The target was an excisionase-family DNA-binding domain from Mycolicibacterium. Its site comprised an N-terminal strand and a neighboring surface of helices and loops, with both hydrophobic and polar side chains.

Target sequence: MSQDRVRLDAVGDMLTTAQAAKLLGVSQNSIRRYARDGLIPAHKVGKRLLRFRRDDLIRLISKSDKSA

The binder was a nanobody (VHH), numbered sequentially along its chain, with this starting sequence: QVQLVESGGGLVQAGGSLRLSCAASGFTFPIFTMAWYRQAPGKQRELVAAILITGATDYADFVKGRFTISRGNAKNTVYLQMNSLSVEDTAVYYCATLPLDPRGVIDRYWGQGTQVTVSS

Predicted starting complex, target first:
Amino acid sequence: MSQDRVRLDAVGDMLTTAQAAKLLGVSQNSIRRYARDGLIPAHKVGKRLLRFRRDDLIRLISKSDKSA
Amino acid sequence: QVQLVESGGGLVQAGGSLRLSCAASGFTFPIFTMAWYRQAPGKQRELVAAILITGATDYADFVKGRFTISRGNAKNTVYLQMNSLSVEDTAVYYCATLPLDPRGVIDRYWGQGTQVTVSS
Repeated sequence: MSQDRVRLDAVGDMLTTAQAAKLLGVSQNSIRRYARDGLIPAHKVGKRLLRFRRDDLIRLISKSDKSA
Repeated sequence: QVQLVESGGGLVQAGGSLRLSCAASGFTFPIFTMAWYRQAPGKQRELVAAILITGATDYADFVKGRFTISRGNAKNTVYLQMNSLSVEDTAVYYCATLPLDPRGVIDRYWGQGTQVTVSS
């Protein structure tokens, strides 16, 4: 069994950039770049903060797999 | 059951190249991120590069431009082409995967590592 589990239902409905980076296994800079490039949906909060819907990220991952 | 098998490590002179491979087997659901990490003695394990199932990539600042991560057509194999190697790249390189568990639990799995040694 893996030692570093991430539970999708434990991260809440809206993720910060840091939480999205952990979920996808990439750097925060890449999460920001993916949002800027339209590769993942993002919601702007205030001046510079980004939020990511958990369900949008799951849907994106599932869509890339043939079973989606 | 679940296995990650790294290969391609070894001894190389500074300025040289190596290509690392990792084959994942035994997973019953998709692997959405495959990545390479490295760990030098006495240092923390650090991300080198990652590639999502979509093809999107992430590179650590220290390796961008010298290394290229890619993913095989079958989605369960990841490669790291390492060019312009220097002594600072000497480390054990680990393959890692983040499969999507349909129950919403994501487990990171690690390979056993392959040694890369760069001599000056």

All structures, and all gains and losses in binding, were computational estimates rather than measurements. Each candidate was compared with the baseline, the best design up to that point, and carried several mutations in the binder's three recognition loops, CDR1, CDR2 and CDR3.

With Pro30Lys + Leu52Trp + Thr57Trp, the complex was predicted to form far less readily. In the starting binder, Pro30 of CDR1 grazed target Asp65, while in CDR2 Leu52 lay lightly against target Leu24, Val26 and Tyr34, and the Thr57 backbone hydrogen-bonded to target Arg33 and Tyr34. The candidate could not be placed reliably, perhaps because the tryptophans crowded this surface.

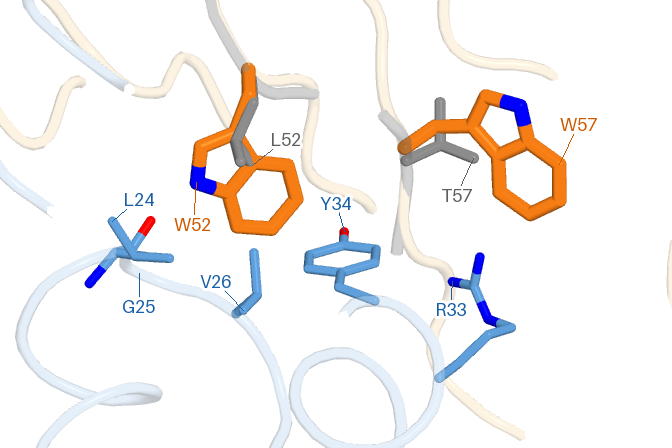
Leu52Trp and Thr57Trp overlaid on the baseline pose near target Leu24, Val26, Arg33 and Tyr34, with old side chains gray, new ones orange and target residues blue. Only one of the repeated predictions is pictured each time, with dashes for its possible hydrogen bonds; the text follows the consensus of the predictions, so the two can differ.

For Ala56Tyr + Gly104Val, the computed verdict was a loss. Binder Ala56 had rested against target Tyr34, and Gly104 in CDR3 had shared a backbone hydrogen bond with target Leu8. Both mutations enlarged small interface residues, but without a dependable model of the new complex, the cause remained open.

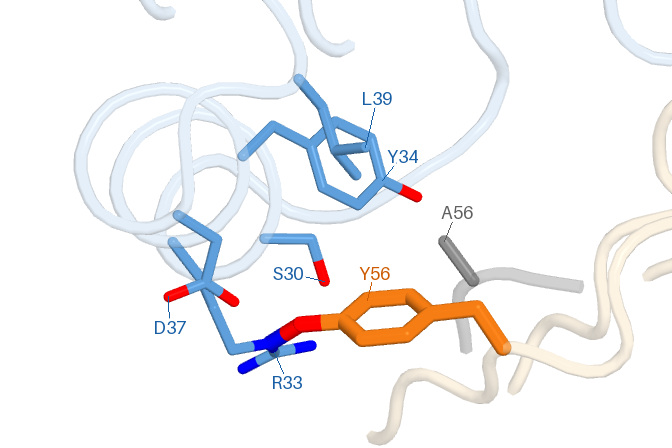
Ala56Tyr beside target Ser30, Arg33, Tyr34, Asp37 and Leu39.

The predicted binding outcome for Asp58Asn + Val105Asp, relative to the baseline, was a large loss. Asp58 in CDR2 had nestled against target Val26, Ser27 and Ser30, hydrogen-bonding to both serines and the Ser27 backbone, while Val105 in CDR3 lay against target Arg5. No clear binding mode emerged. An amide is a weaker hydrogen-bond acceptor than a carboxylate, so asparagine may have suited these donors less well.

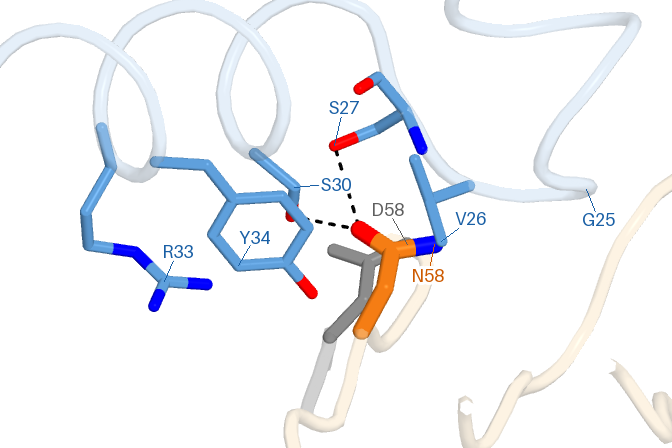
Asp58Asn near target Val26, Ser27 and Ser30.

Where Thr33Leu + Ile106Phe + Asp107Trp was introduced, predicted affinity fell steeply. Binder Thr33 had hydrogen-bonded to the backbone of target Leu24. In CDR3, Ile106 had paired its backbone with target Val6 and packed against target Leu8 and Leu23, while Asp107 formed a salt bridge with target Arg5. The new arrangement was uncertain, although loss of the threonine hydroxyl or crowding by the aromatic rings could have contributed.

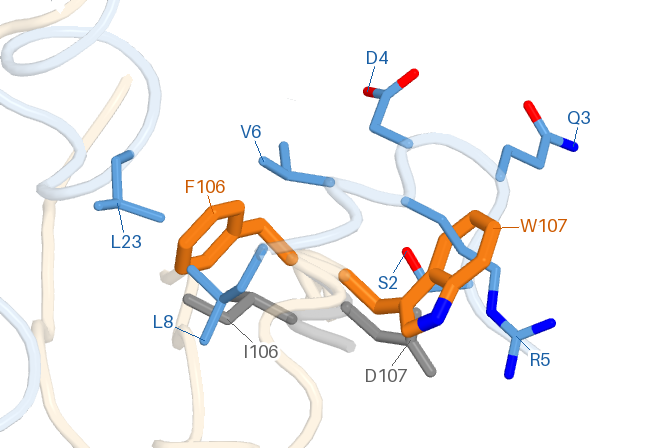
Ile106Phe and Asp107Trp overlaid on the baseline pose near target Arg5, Val6, Leu8 and Leu23.

With Phe32Thr + Ala50Phe + Leu52Glu, the complex was expected to form much less readily. Binder Phe32 had packed against target Leu24 and Ile61, and binder Ala50 and Leu52 had both skimmed target Val26. The candidate had no well-defined position on the target. Removing the CDR1 ring while adding bulk and charge to CDR2 plausibly spoiled the match to this largely nonpolar patch.

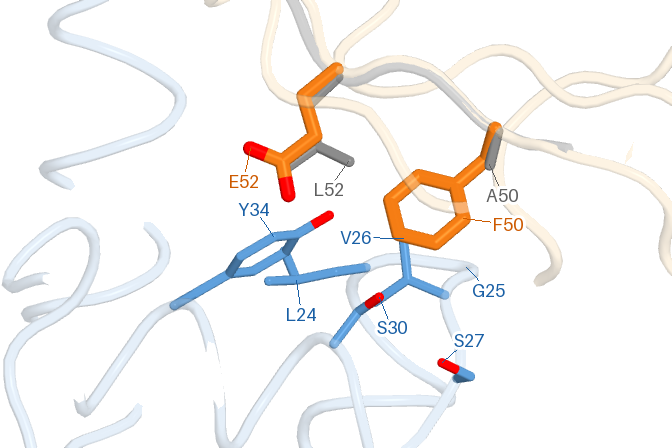
Leu52Glu and Ala50Phe overlaid on the baseline pose near target Leu24, Gly25, Val26 and Tyr34.

For Thr54Val + Asp107His, the computed verdict was a large gain, and this candidate became the baseline. Thr54 in CDR2 had only brushed target Ser64, whereas valine packed against target Leu60 and Lys63. Exchanging a hydroxyl for a methyl group probably suited the leucine and the hydrocarbon stretch of the lysine. Binder His107 stayed against target Arg5 but gave up the aspartate's salt bridge and its contact with target Ser2. The salt bridge therefore appeared dispensable, although neither mutation could be credited alone.

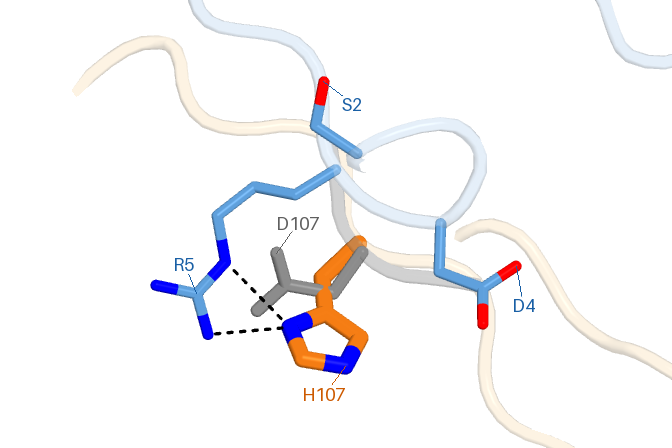
Asp107His beside target Ser2, Asp4 and Arg5.

The predicted outcome for Gly104Leu + His107Asn, against this new baseline, was a large loss. Binder Leu104 kept the backbone hydrogen bond to target Leu8 and added packing against that residue. Binder Asn107 hydrogen-bonded to target Arg5, where histidine had packed against it. These modest changes in contact did not explain so large a decline.

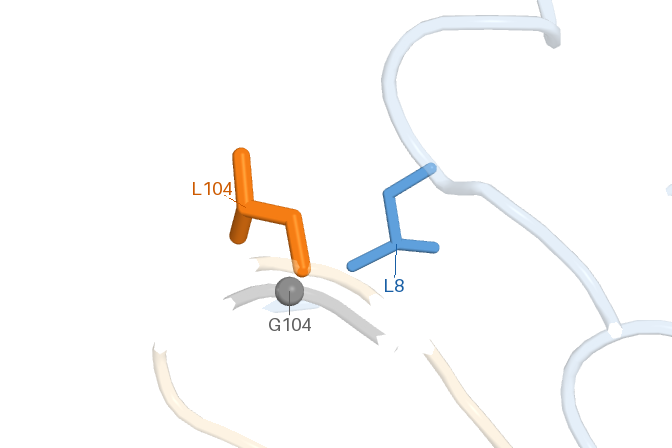
Gly104Leu beside target Leu8.

Where Ala56His + Asp58Tyr was introduced, modelled affinity dropped sharply. The small binder residue against target Tyr34 became a ring, as did the carboxylate bonded to target Ser27 and Ser30. No trustworthy complex was obtained, but a long, neutral tyrosine seemed unlikely to reproduce the compact hydrogen-bond network of aspartate.

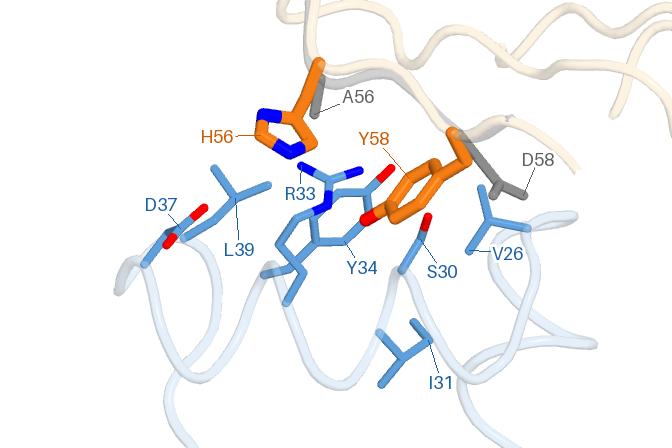
Asp58Tyr and Ala56His overlaid on the baseline pose near target Val26, Ser30, Arg33 and Tyr34.

With Ile53Glu + Leu98Tyr + Val105Asp, the complex was predicted to assemble far less readily. In the baseline these binder residues made only glancing contacts: Ile53 with target Lys63 to Asp65, Leu98 with target Leu23 to Gly25, and Val105 with target Arg5 to Arg7. The candidate's placement was unresolved, and such light contacts offered little explanation. Val105Asp had now figured in two large losses despite the nearby target arginines, suggesting that an opposite charge close by was no assurance of a gain.

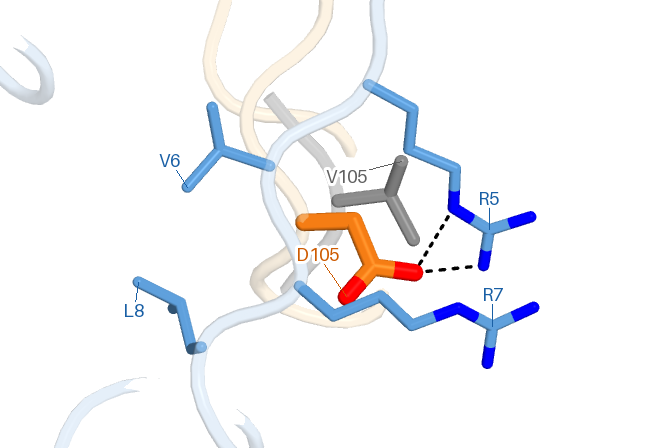
Val105Asp alongside target Arg5, Val6, Arg7 and Leu8.

For Asp58Lys + Arg108Trp, the computed verdict was a large loss. Lysine put a positively charged donor where binder Asp58 had hydrogen-bonded to target Ser27 and Ser30, a likely mismatch. Arg108 in CDR3 had engaged target Asp4 through backbone pairing, packing and a salt bridge, the last of which tryptophan could not supply. The resulting model was too uncertain to show new contacts.

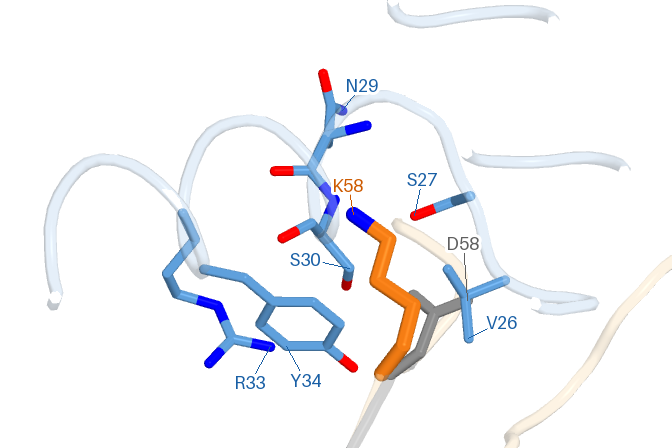
Asp58Lys overlaid on the baseline pose near target Val26, Ser27, Asn29 and Ser30.

The predicted binding outcome for Phe32Tyr + Leu100Arg was a large loss against the baseline. Binder Phe32 and Leu100 had converged on target Ile61, also reaching target Leu24 and Ser62, respectively. The candidate found no convincing fit. A hydroxyl and a charged guanidinium group are costly to remove from water, and this hydrophobic patch probably offered little in return.

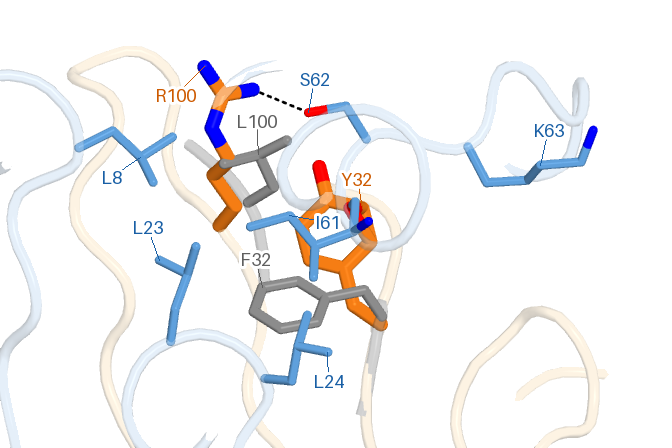
Leu100Arg and Phe32Tyr near target Leu24, Ile61 and Ser62.

Where Phe32Trp + Ile53Met + Ile106Tyr was introduced, expected affinity fell markedly. Binder Trp32 still reached target Ile61 but no longer Leu24, and binder Met53 settled against target Ser64. Binder Tyr106 merely grazed target Asp4, having lost isoleucine's backbone bond to target Val6 and its packing with target Leu8 and Leu23. Binder Arg108 also stopped packing against target Asp4. Together, these changes suggested that the larger rings fitted poorly and that CDR3 had shifted away from the target strand.

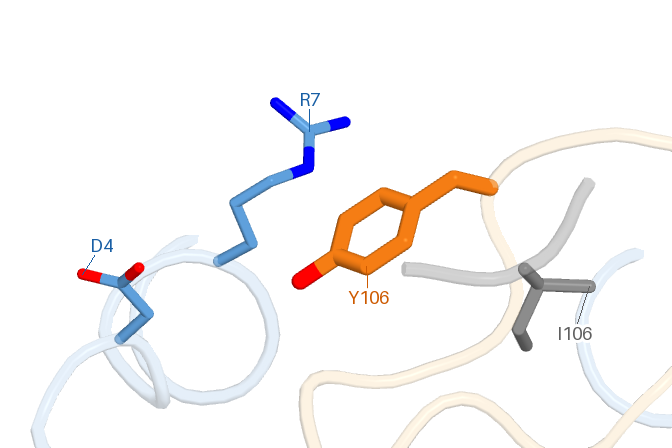
Ile106Tyr near target Asp4 and Arg7, with the earlier binder overlaid on the new pose.

With Pro99Ser + Gly104Leu + Arg108Gln, the complex was predicted to form more readily, and all three mutations entered the baseline. Binder Leu104 retained the backbone bond to target Leu8 and gained a hydrophobic contact with target Ile58. Binder Gln108 kept its backbone bond to target Asp4, without arginine's packing or salt bridge. Neither proline nor serine at binder position 99 touched the target steadily, yet binder Leu98 now packed against target Leu24, and binder His107 and Tyr109 hydrogen-bonded to target Gln3, hinting that CDR3 had resettled. Because Gly104Leu had earlier accompanied His107Asn in a large loss, the outcome apparently depended on its partner mutations.

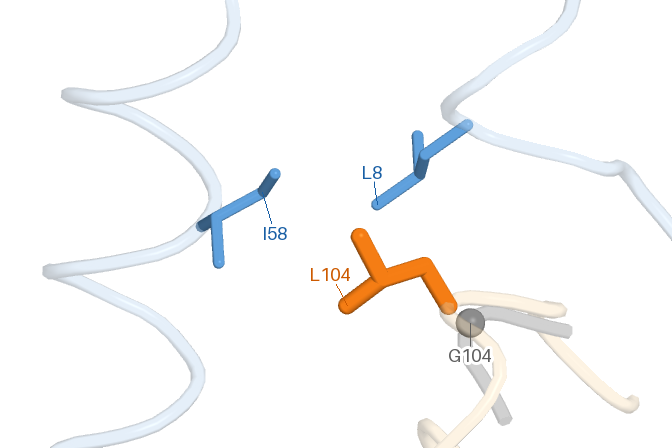
Gly104Leu beside target Leu8 and Ile58.

For Pro30Asp + Asp58Tyr, the computed verdict was a large loss. Binder Pro30 had no persistent contact with the target, whereas Asp58 still held target Ser27 and Ser30. No reliable complex emerged. Loss of the aspartate's hydrogen bonds was again a likely cause, although replacing proline could also have altered the shape of CDR1.

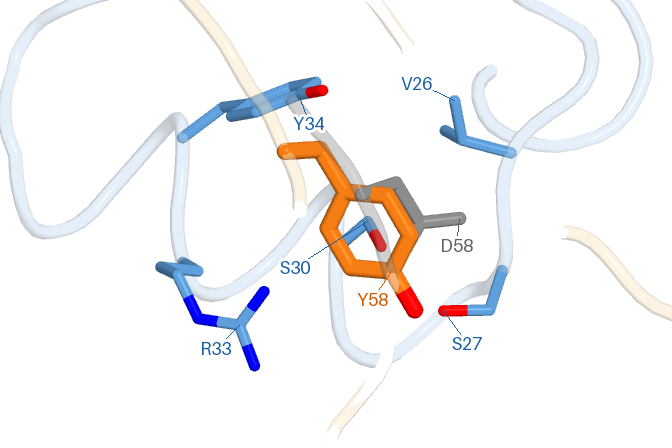
Asp58Tyr near target Val26, Ser27, Ser30, Arg33 and Tyr34.

The predicted outcome for Pro30Lys + Val54Asp, compared with the baseline, was a large loss. Binder Pro30 lay outside the stable interface, but Val54 had packed against target Leu60 and Lys63. The candidate's orientation was undetermined. A carboxylate beside that leucine may have cost more than any attraction to the target lysine repaid, consistent with the earlier gain that included Thr54Val.

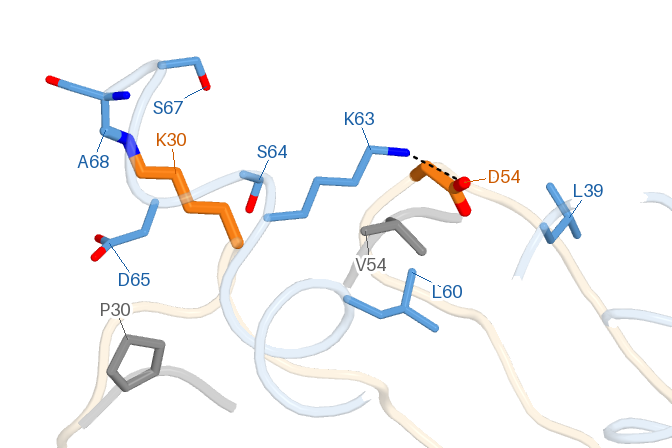
Val54Asp and Pro30Lys near target Leu60, Lys63, Ser64 and Asp65.

Where Leu52Tyr + Gln108His was introduced, predicted affinity declined steeply. Binder Leu52 had lightly touched target Leu24, Val26, Tyr34 and Leu60, and binder Gln108 had bonded to target Asp4 through its backbone, which histidine could in principle also do. New contacts could not be assigned. As with tryptophan and glutamate earlier, tyrosine at position 52 may have been too bulky or too polar for its surroundings.

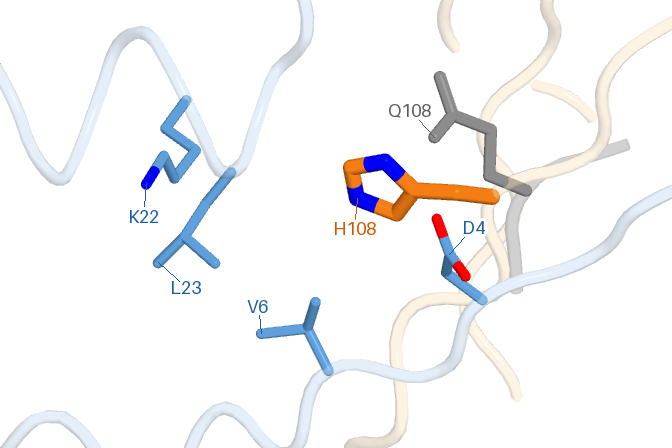
Gln108His near target Asp4, Val6, Lys22 and Leu23.

With Ala56Glu + Leu104Glu + Gln108Thr, the complex was expected to form less readily. Binder Glu56 gained a salt bridge to target Arg33 and packed against target Tyr34 and Leu39. Binder Glu104 and Thr108 preserved the backbone bonds to target Leu8 and Asp4, but Glu104 leaned on target Leu8 instead of Ile58, and binder Leu98 lost its packing with target Leu24. The lost hydrophobic contacts may have outweighed the new salt bridge.

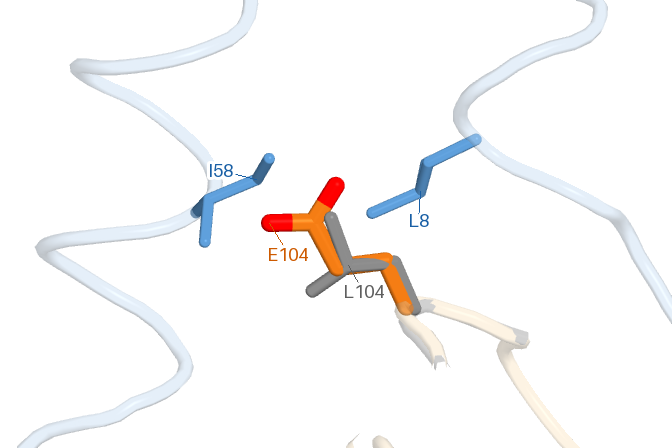
Leu104Glu beside target Leu8 and Ile58.

The best design overall carried Thr54Val + Pro99Ser + Gly104Leu + Asp107His + Arg108Gln. It was predicted to bind far better than the starting nanobody, with moderate confidence in the modelled interface.

Final sequence: QVQLVESGGGLVQAGGSLRLSCAASGFTFPIFTMAWYRQAPGKQRELVAAILIVGATDYADFVKGRFTISRGNAKNTVYLQMNSLSVEDTAVYYCATLSLDPRLVIHQYWGQGTQVTVSS

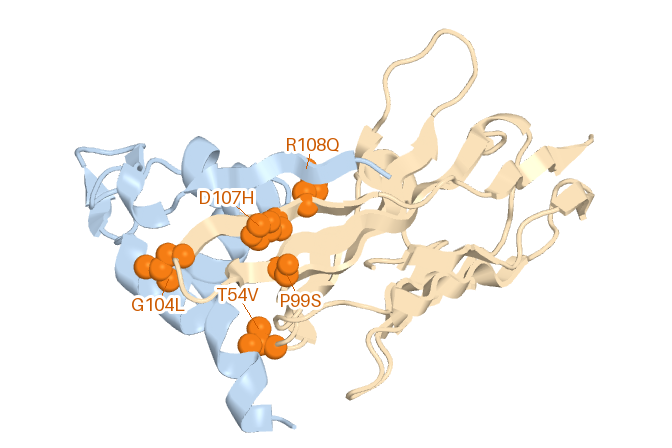
The whole final complex, with the target pale blue, the binder pale orange and side chains that differ from the start as orange spheres.

Taken together, the predictions favored a binder whose CDR3 ran along the target's N-terminal strand, with the backbones of binder positions 104, 106 and 108 bonded to target Leu8, Val6 and Asp4. Binder His107 and Tyr109 added hydrogen bonds to target Gln3. On the helical surface they favored nonpolar binder side chains: Phe32, Leu98 and Leu100 over target Leu24 and Ile61, Val54 against target Leu60, Leu104 against target Ile58, and Ile106 against target Leu8 and Leu23. The main polar anchor appeared to be binder Asp58, a short carboxylate facing target Ser27 and Ser30, supported by hydrogen bonds from binder Thr33 and the Thr57 backbone.

Because mutations were always combined, preferences at single positions remained inferences. Salt bridges to target Asp4 and Arg5 appeared optional, and one to target Arg33 was not enough for a gain. The predictions disfavored binders that replaced Asp58, enlarged Ala56, put aromatic rings at positions 52 or 106, exchanged Phe32 even for another aromatic residue, or brought charge into the nonpolar positions 52, 54, 100, 104 and 105.